# A nanobody against bacterial ribonuclease H

The target is a bacterial ribonuclease H.

Target sequence: MLHIRAYIDGAAKGNPGYAGAGILLIDEKDNAELMRLSVPLGKQTNNIAEYSALIIALEKSLELGAERIDIFSDSQLLVRQMTGEYKIKNQAIAKIAMKAYNLLARFEKYGFKYIPREQNKIADHLASLAAAAQ

Starting nanobody, numbered sequentially along the chain: QVQLVESGGGLVQAGDSLRLSCAASGLTLSGRNIGWFRQAPGREREFVASILRSGGIIYGTDSVKGRFAISRDNAKNTMYLQMNSLKPEDTAVYYCAASSGTEWNFSYDYWGQGTQVTVSS

A model of the two together, with the target as the first chain:
């Protein structure tokens, strides 16, 4: 019964600008690090980078066999949009959210939690590294 | 005791319409994320449509968006899925679901037993 805590962040040098996704996957049972990823995204807006990190985290967690996932993000917009508190009006983001909901449907349980940036340092660093390496 | 009960499934021909209903007891659907999911044998569970607590509607694919409509009747505490122009690919067990209605976690904690929809060519 694999339960993952997924820390995600997107970074862009400019909006739009060269962007990166940072992902850290932790096993909830023993707090062990399962994976960290720094993924270049090309030129993207900040918000697209954030959502791209979400998709990568969901896909990788499913590949690892996770049955539960909790997503931690320092983007209040992403968290509130994905939990249904805010409407998604941007069509590009809506398309990514559609994909995210399909991936989420494959988990038994999932949740989203806002965390302050200072509590998301590893994912932030990974995203910044990918953005800078382009 | 929370219960979600689907009805309205069945065997139909391609091109037909069906309306699925999901009656809720023990919880109130308003103020929650509510939705429909489906699963065909040997396939992963697929998101079909949701009404978010914000009132926004999300569909799982563009094909579904053009053919299916999710709705809610708060007075009857019931949600619906109108399915038009059905295709054999829509064959699946359809489940309704509701979130716990709490906090920023929005796992779908309540699920119906499912209703079979079979679309023959």
């Amino acid at each position: 019964m694999l339960h993952i805590r997924a820390y995600i962040d997107g970074a862009a040098k400019g909006n739009p600008g060269y962007a990166g996704a940072g992902i850290l996957l932790i096993d909830e049972k023993d707090n062990a690090e399962l994976m960290r990823l720094s993924v270049p995204l090309g030129k993207q807006t900040n918000n697209i980078a954030e959502y791209s990190a979400l998709i990568i985290a969901l896909e990788k967690s499913l590949e690892l066999g996770a049955e539960r996932i909790d997503i931690f993000s320092d983007s209040q917009l992403l968290v509130r949009q994905m939990t249904g508190e805010y409407k998604i009006k941007n069509q590009a983001i809506a398309k990514i959210a559609m994909k995210a909901y399909n991936l989420l449907a494959r988990f038994e349980k999932y949740g989203f939690k806002y965390i302050p940036r200072e509590q998301n340092k590893i994912a932030d660093h990974l995203a910044s590294l990918a953005a800078a390496a382009q | 005791q929370v219960q979600l009960v689907e009805s309205g499934g069945g065997l139909v021909q391609a091109g037909d319409s069906l309306r699925l209903s999901c009656a809720a007891s023990g919880l109130t659907l308003s103020g929650r994320n509510i939705g429909w999911f489906r699963q065909a044998p040997g396939r992963e569970r697929e998101f079909v449509a949701s009404i978010l607590r914000s009132g926004g509607i999300i569909y799982g694919t563009d094909s579904v968006k053009g053919r299916f409509a999710i709705s809610r009747d708060n007075a009857k505490n019931t949600m619906y899925l109108q399915m038009n122009s059905l295709k054999p690919e829509d064959t699946a067990v359809y489940y309704c679901a509701a979130s716990s209605g709490t906090e920023w976690n929005f796992s779908y904690d309540y699920w119906g037993q499912g209703t079979q929809v079979t679309v023959s060519s």

All structures and binding outcomes here are computed predictions, not laboratory measurements.

## 1. Y59F, S107A and Y108I

The binder's Y59, in CDR2, grazes target M98. In CDR3, S107 rests on target K109 and pairs backbones with target Y110, which Y108 brushes. When the three swaps are introduced, the predicted complex is far weaker, and the starting sequence remains the working design. No reliable binding pose emerges, and the blame cannot be assigned to any one swap.

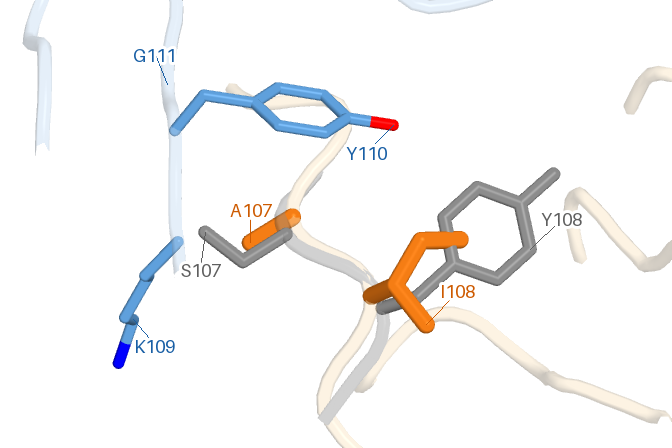
S107A and Y108I near target K109, Y110 and G111, with old side chains gray, new ones orange and target residues blue. Here and below, any dashes link polar atoms that lie close in one sampled model; the text follows the consensus of the predictions, so the two can differ.

## 2. G56K

G56, in CDR2, lies at the fringe of K87 in a target loop. With G56K, the modelled association deteriorates sharply, and the swap is dropped. The mutant has no dependable pose. A long, positive side chain beside the target's own lysine may be repelled or crowded.

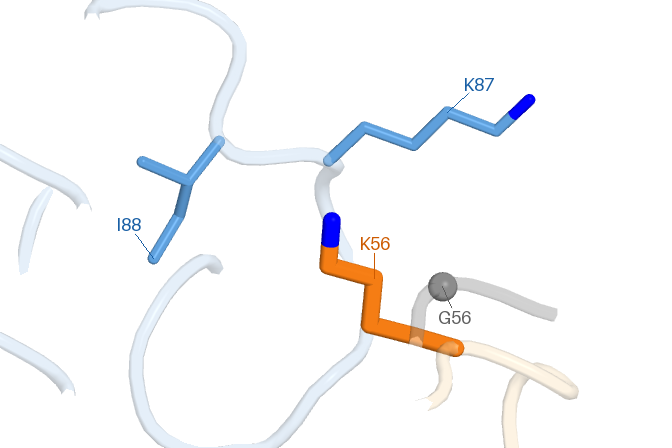
G56K beside target K87 and I88.

## 3. S54F, G56A and D109N

In CDR2, S54 hydrogen-bonds to the backbone of target G84 and lies against target Y86 and K87, while G56 skims that lysine. In CDR3, D109 forms a salt bridge with target K109. When these swaps enter the working design, predicted binding declines steeply, so none is kept. The pose becomes uncertain. Losing the serine hydroxyl or the aspartate charge could each contribute.

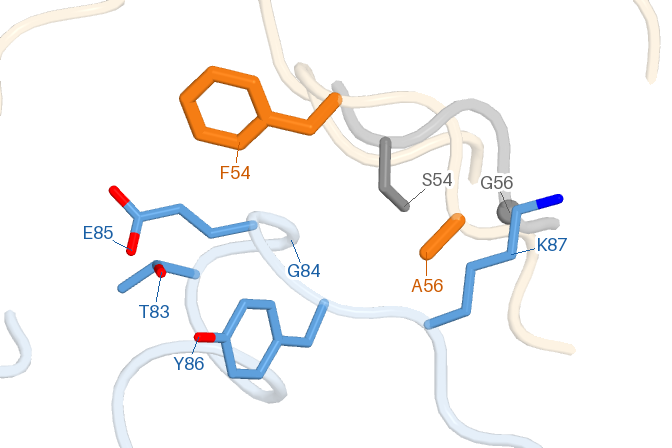
S54F and G56A along target residues T83 to K87.

## 4. S54Y and G55K

S54 is bonded to target G84, and its neighbor G55 just reaches target K87. Against the working design, this mutant is predicted to bind far more weakly and is discarded. It cannot be placed with confidence. Tyrosine may be too large for serine's niche, and the new lysine may clash with the target's.

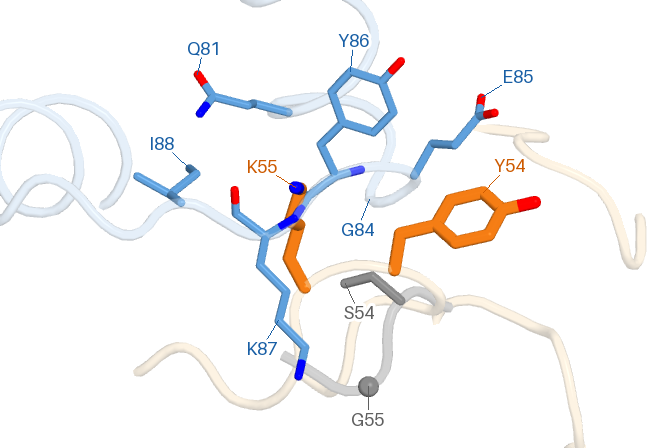
S54Y and G55K, laid onto the earlier design's pose, near target Q81 and G84 to I88.

## 5. L52I, G56R and D109S

L52, in CDR2, leans on target G84, G56 borders target K87, and D109 pairs with target K109. The model says these swaps greatly weaken the interface, and the working design stands. No convincing pose remains. A positive charge at 56 is again suspect, but the altered branching at 52 and the removal of the charge at 109 could matter too.

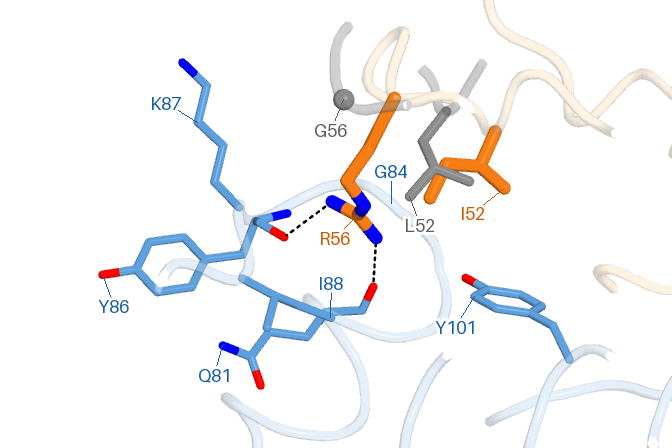
L52I and G56R among target Q81, G84, Y86, K87, I88 and Y101.

## 6. L52K and S107F

L52 covers target G84, and S107 lies along the target strand at K109 and Y110. After both swaps, predicted affinity is much worse, and neither is retained. The mutant finds no trustworthy pose. Lysine may suit a nonpolar contact poorly, and a ring at 107 may hold the backbones apart.

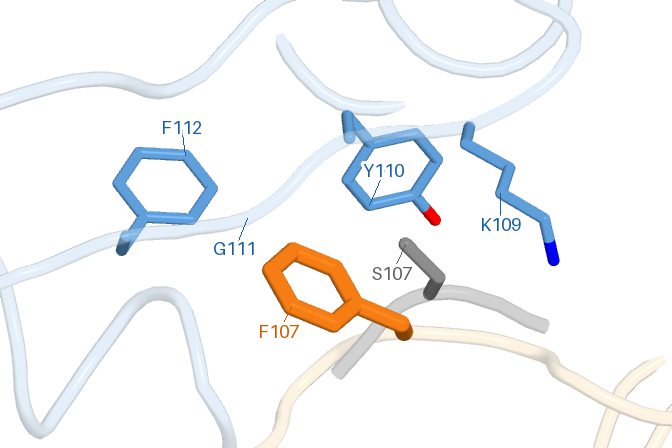
S107F, laid onto the earlier design's pose, beside target K109 to F112.

## 7. F106H

F106, in CDR3, sits against the target's helical M82 and T83 and its strand residue Y110. When F106H is introduced, the predicted complex is tighter, and this mutant becomes the working design.

H106 gives up target M82 but keeps T83 and Y110 and extends to G111 and F112. It pairs backbones with target Y110 and hydrogen-bonds to the backbone of target F112. Histidine preserves a flat ring while adding polar nitrogens, which probably suits a strand with backbone groups available for bonding.

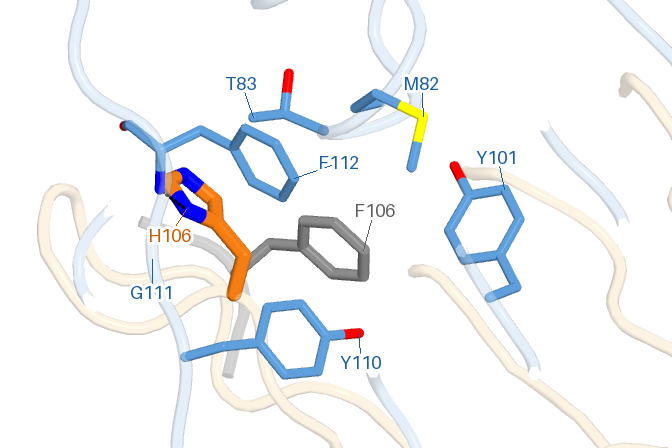
F106H among target M82, T83, Y101, Y110, G111 and F112.

## 8. N33T

N33, in CDR1, hydrogen-bonds to the backbone of target T83. With N33T, the computed association deteriorates markedly, so asparagine stays. T33 makes no lasting contact, and binder R53 loses its packing and salt bridge with target E85. Threonine may be too short to reach the backbone, and its branching may disturb neighboring CDR2.

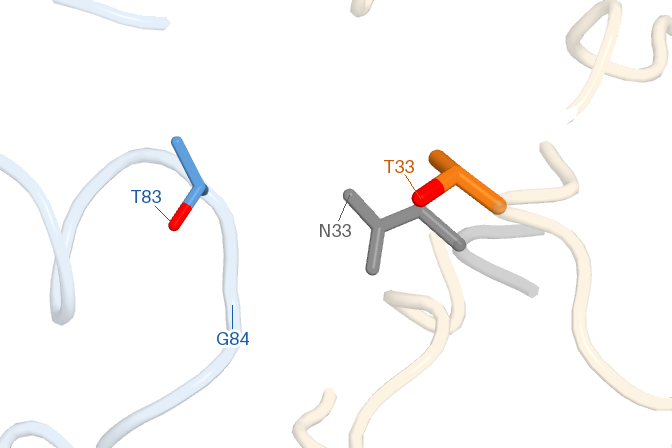
N33T opposite target T83 and G84.

## 9. Y108Q

Y108, in CDR3, makes only glancing contact with target Y110. When Y108Q enters the working design, predicted binding falls greatly, and the swap is rejected. No credible pose is found. So faint a contact does not explain the loss, though the ring may support the shape of CDR3.

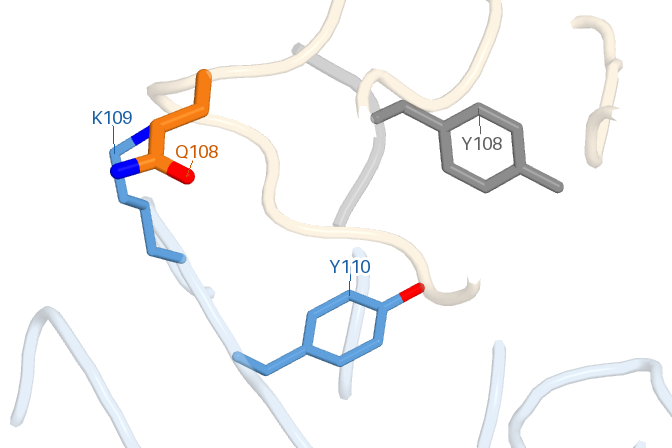
Y108Q, laid onto the earlier design's pose, near target K109 and Y110.

## 10. L52F and S107G

L52 rests on target G84. S107 touches target K109 and Y110 and pairs backbones with the latter. Compared with the working design, the mutant is predicted to bind more strongly, and both swaps are carried forward.

F52 now spans target G84 and the helical Y101. G107 sheds serine's packing but keeps the backbone bond, and binder N105 settles against target K109. The larger ring plausibly fills more of the surface, while glycine may let CDR3 lie closer to the strand. Their separate contributions are unknown.

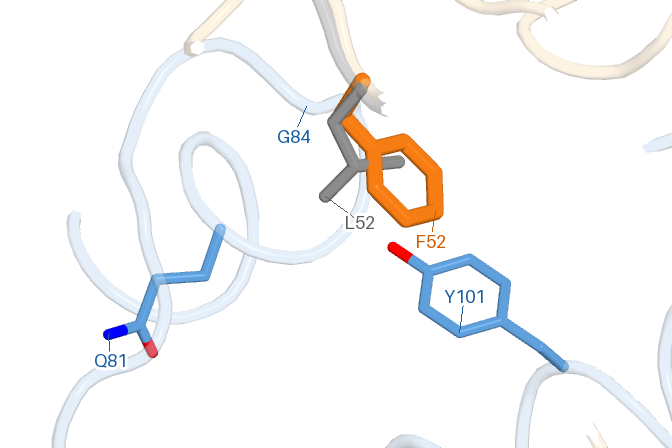
L52F near target Q81, G84 and Y101.

## 11. G56N, I58A and E103S

In CDR2, G56 skirts target K87, and I58 lies on target M98 and Y101. E103, in CDR3, has no persistent contact. The model says the swaps strengthen the interface, and all three join the working design.

N56 hydrogen-bonds to the backbones of target G84 and E85 and rests against K87, so a short, neutral amide seems to fit where lysine fared badly. A58 retains only target Y101, and S103 still has no stable partner. Elsewhere, binder F52 reaches target T83, while in the framework E44 forms a salt bridge with target R106 and D62 meets target M98.

The N33 hydrogen bond and the R53 contacts with target E85 disappear, so they are apparently dispensable in this arrangement. No single swap can be credited with the gain.

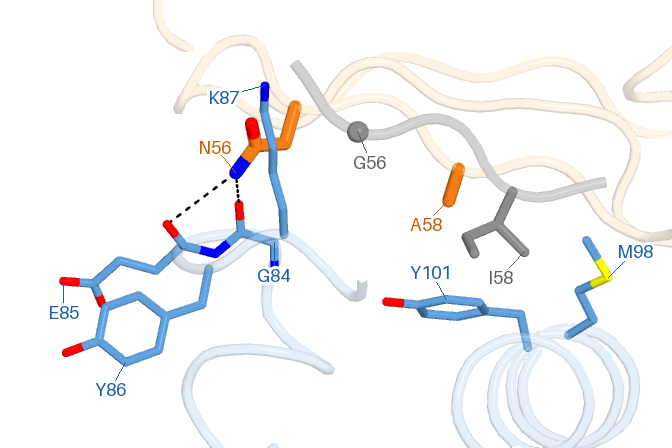
G56N and I58A near target G84 to K87, M98 and Y101.

## 12. W104F and H106S

W104, in CDR3, lightly touches target R68, D70, Y110 and G111. H106 packs and hydrogen-bonds along the target strand from Y110 to F112 and also meets T83. With these swaps, predicted affinity worsens, and the working design is unchanged.

F104 lies against target E85, and framework R45 gains a bond to the backbone of target F107. However, S106 only brushes target Y110 and G111, and binder N105 leaves target K109. Losing histidine's ring and hydrogen bonds is a likely cause, although the swap at 104 may share in it.

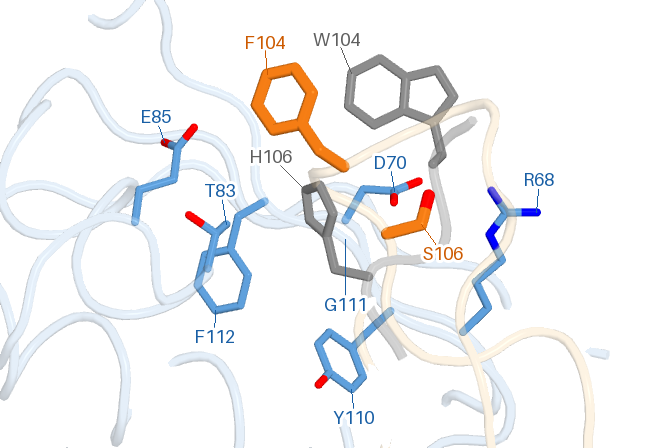
H106S and W104F with target R68, D70, T83, E85 and Y110 to F112.

## 13. F52L and N105I

F52 covers target T83, G84 and Y101. N105, in CDR3, rests on target K109 and hydrogen-bonds to the backbone of target Y110. When both swaps are introduced, the predicted complex is much weaker, and the mutant is set aside.

L52 loses target T83, and I105, whose side chain cannot hydrogen-bond, only skims target Y110 and G111. Binder N33 and S54 recover earlier contacts, but the E44 salt bridge is lost, as are the bonds from N56 to target G84 and from G60 to target N102. The pattern suggests a shift of the whole binder.

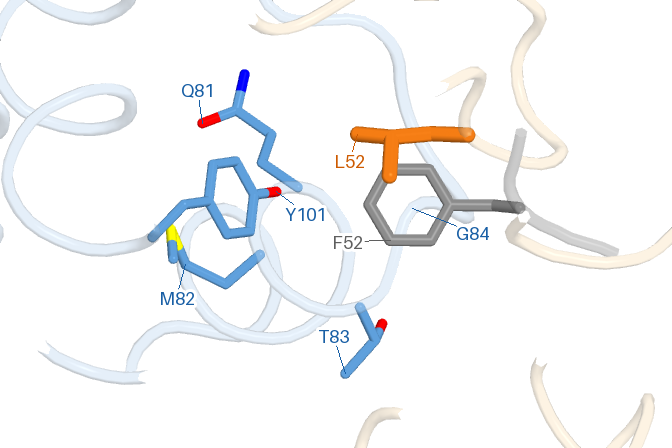
F52L beside target Q81 to G84 and Y101.

## 14. S54R and G107K

S54 hydrogen-bonds to the backbone of target G84, while G107 now only grazes target Y110. With these swaps, the modelled association deteriorates greatly, and both are dropped.

R54 trades its hydrogen bond for packing on target E85. K107 lies against the like-charged target K109, and binder W104 reaches target F112. Meanwhile, N105 loses its hold on the strand and H106 its backbone pairing with target Y110. Bulk and charge at 107 may pry CDR3 away, adding to the loss at 54.

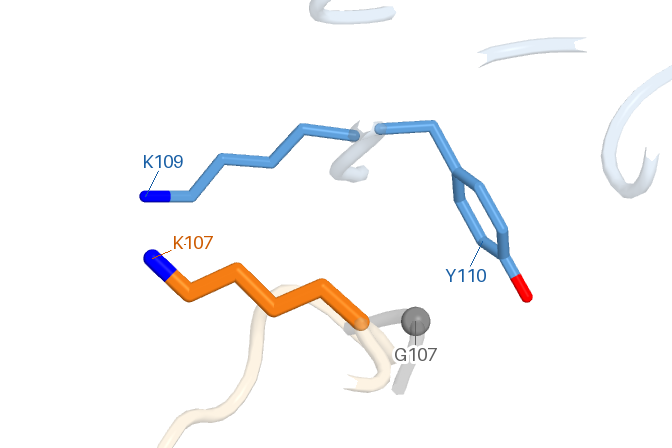
G107K beside target K109 and Y110.

## 15. F52R, G107K and Y108R

F52 lies across target T83, G84 and Y101, and both G107 and Y108 lightly touch target Y110. When the swaps enter the working design, predicted binding declines severely, so they go no further. No reliable pose survives. The mutant loses two aromatic rings and puts positive charge near target K109, either of which could be costly.

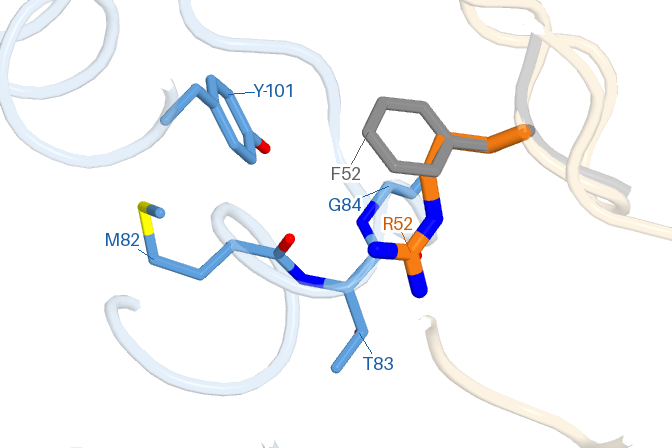
F52R, laid onto the earlier design's pose, near target M82 to G84 and Y101.

## 16. F52L, Y59D and G107L

F52 bridges target T83, G84 and Y101, Y59 brushes target M98, and G107 borders target Y110. Relative to the working design, predicted binding is far weaker, and the mutant is discarded. Its pose is unresolved. Reduced coverage at 52 and crowding at 107 would agree with earlier mutants, but the new charge at 59 may also contribute.

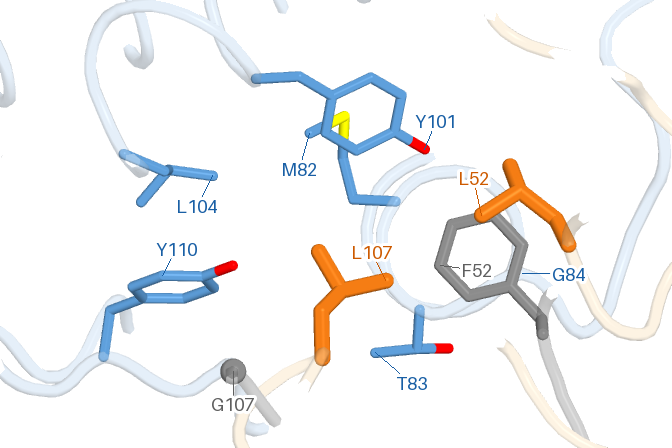
F52L and G107L among target M82 to G84, Y101, L104 and Y110.

## 17. N105G

N105 lies against target K109 and bonds to the backbone of target Y110. The model says N105G weakens the interface, so asparagine is kept. G105 makes only marginal contact with target Y110. Both glycine and isoleucine forfeit the packing and the hydrogen bond, which suggests that the amide helps fasten CDR3 to the strand.

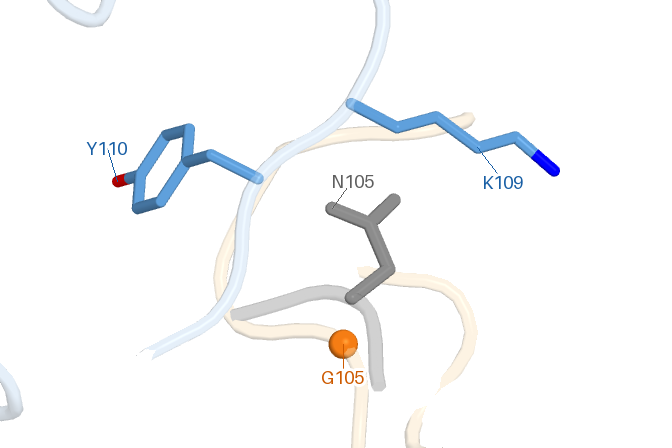
N105G beside target K109 and Y110.

## The resulting design

The best design is mutant 11, which carries L52F, G56N, I58A, E103S, F106H and S107G. It is predicted to bind far better than the starting nanobody, and its interface is modelled with confidence.

Final sequence: QVQLVESGGGLVQAGDSLRLSCAASGLTLSGRNIGWFRQAPGREREFVASIFRSGNIAYGTDSVKGRFAISRDNAKNTMYLQMNSLKPEDTAVYYCAASSGTSWNHGYDYWGQGTQVTVSS

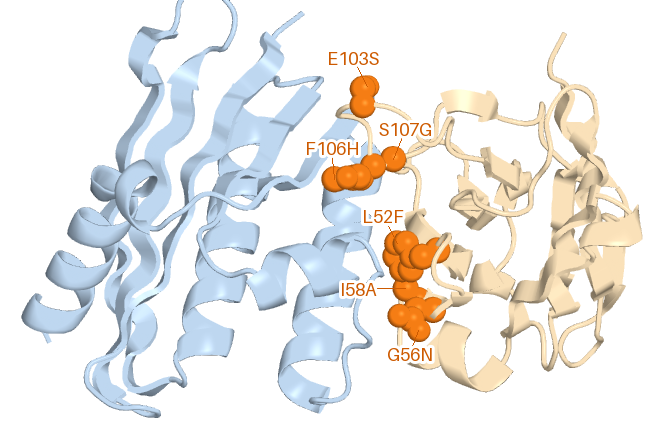
The final complex, with the target pale blue, the binder pale orange and side chains that differ from the start as orange spheres.

## What this target wants from a binder

Along the target strand from K109 to F112, the predictions favor CDR3 residues that both pack and hydrogen-bond to backbone. Histidine at 106 and asparagine at 105 do this, and each is supported by a single-swap comparison. Glycine at 107 accompanies the best designs, and tyrosine at 108 is worth keeping despite its slight contact.

Around target T83 to K87, they favor an aromatic ring at binder position 52 that also reaches target Y101, with small, neutral hydrogen-bonding side chains at 54 and 56. This evidence comes mostly from combined swaps. Asparagine is preferred to threonine at 33, although its bond is absent from the final interface.

The framework carries much of the contact with the target's helical face. Binder F37 and F47 pack on target A105, Y101 and N102, while R45 and G60 add hydrogen bonds involving backbone. The acidic E44 and D62 pair with target R106 and K95. These framework positions are never swapped, so their importance is inferred from the structure.

The predictions disfavor large side chains at 54 and 107 and the removal of the ring at 108. They also disfavor added positive charge near target K87 and K109: every mutant that introduces a lysine or arginine is predicted to bind far worse.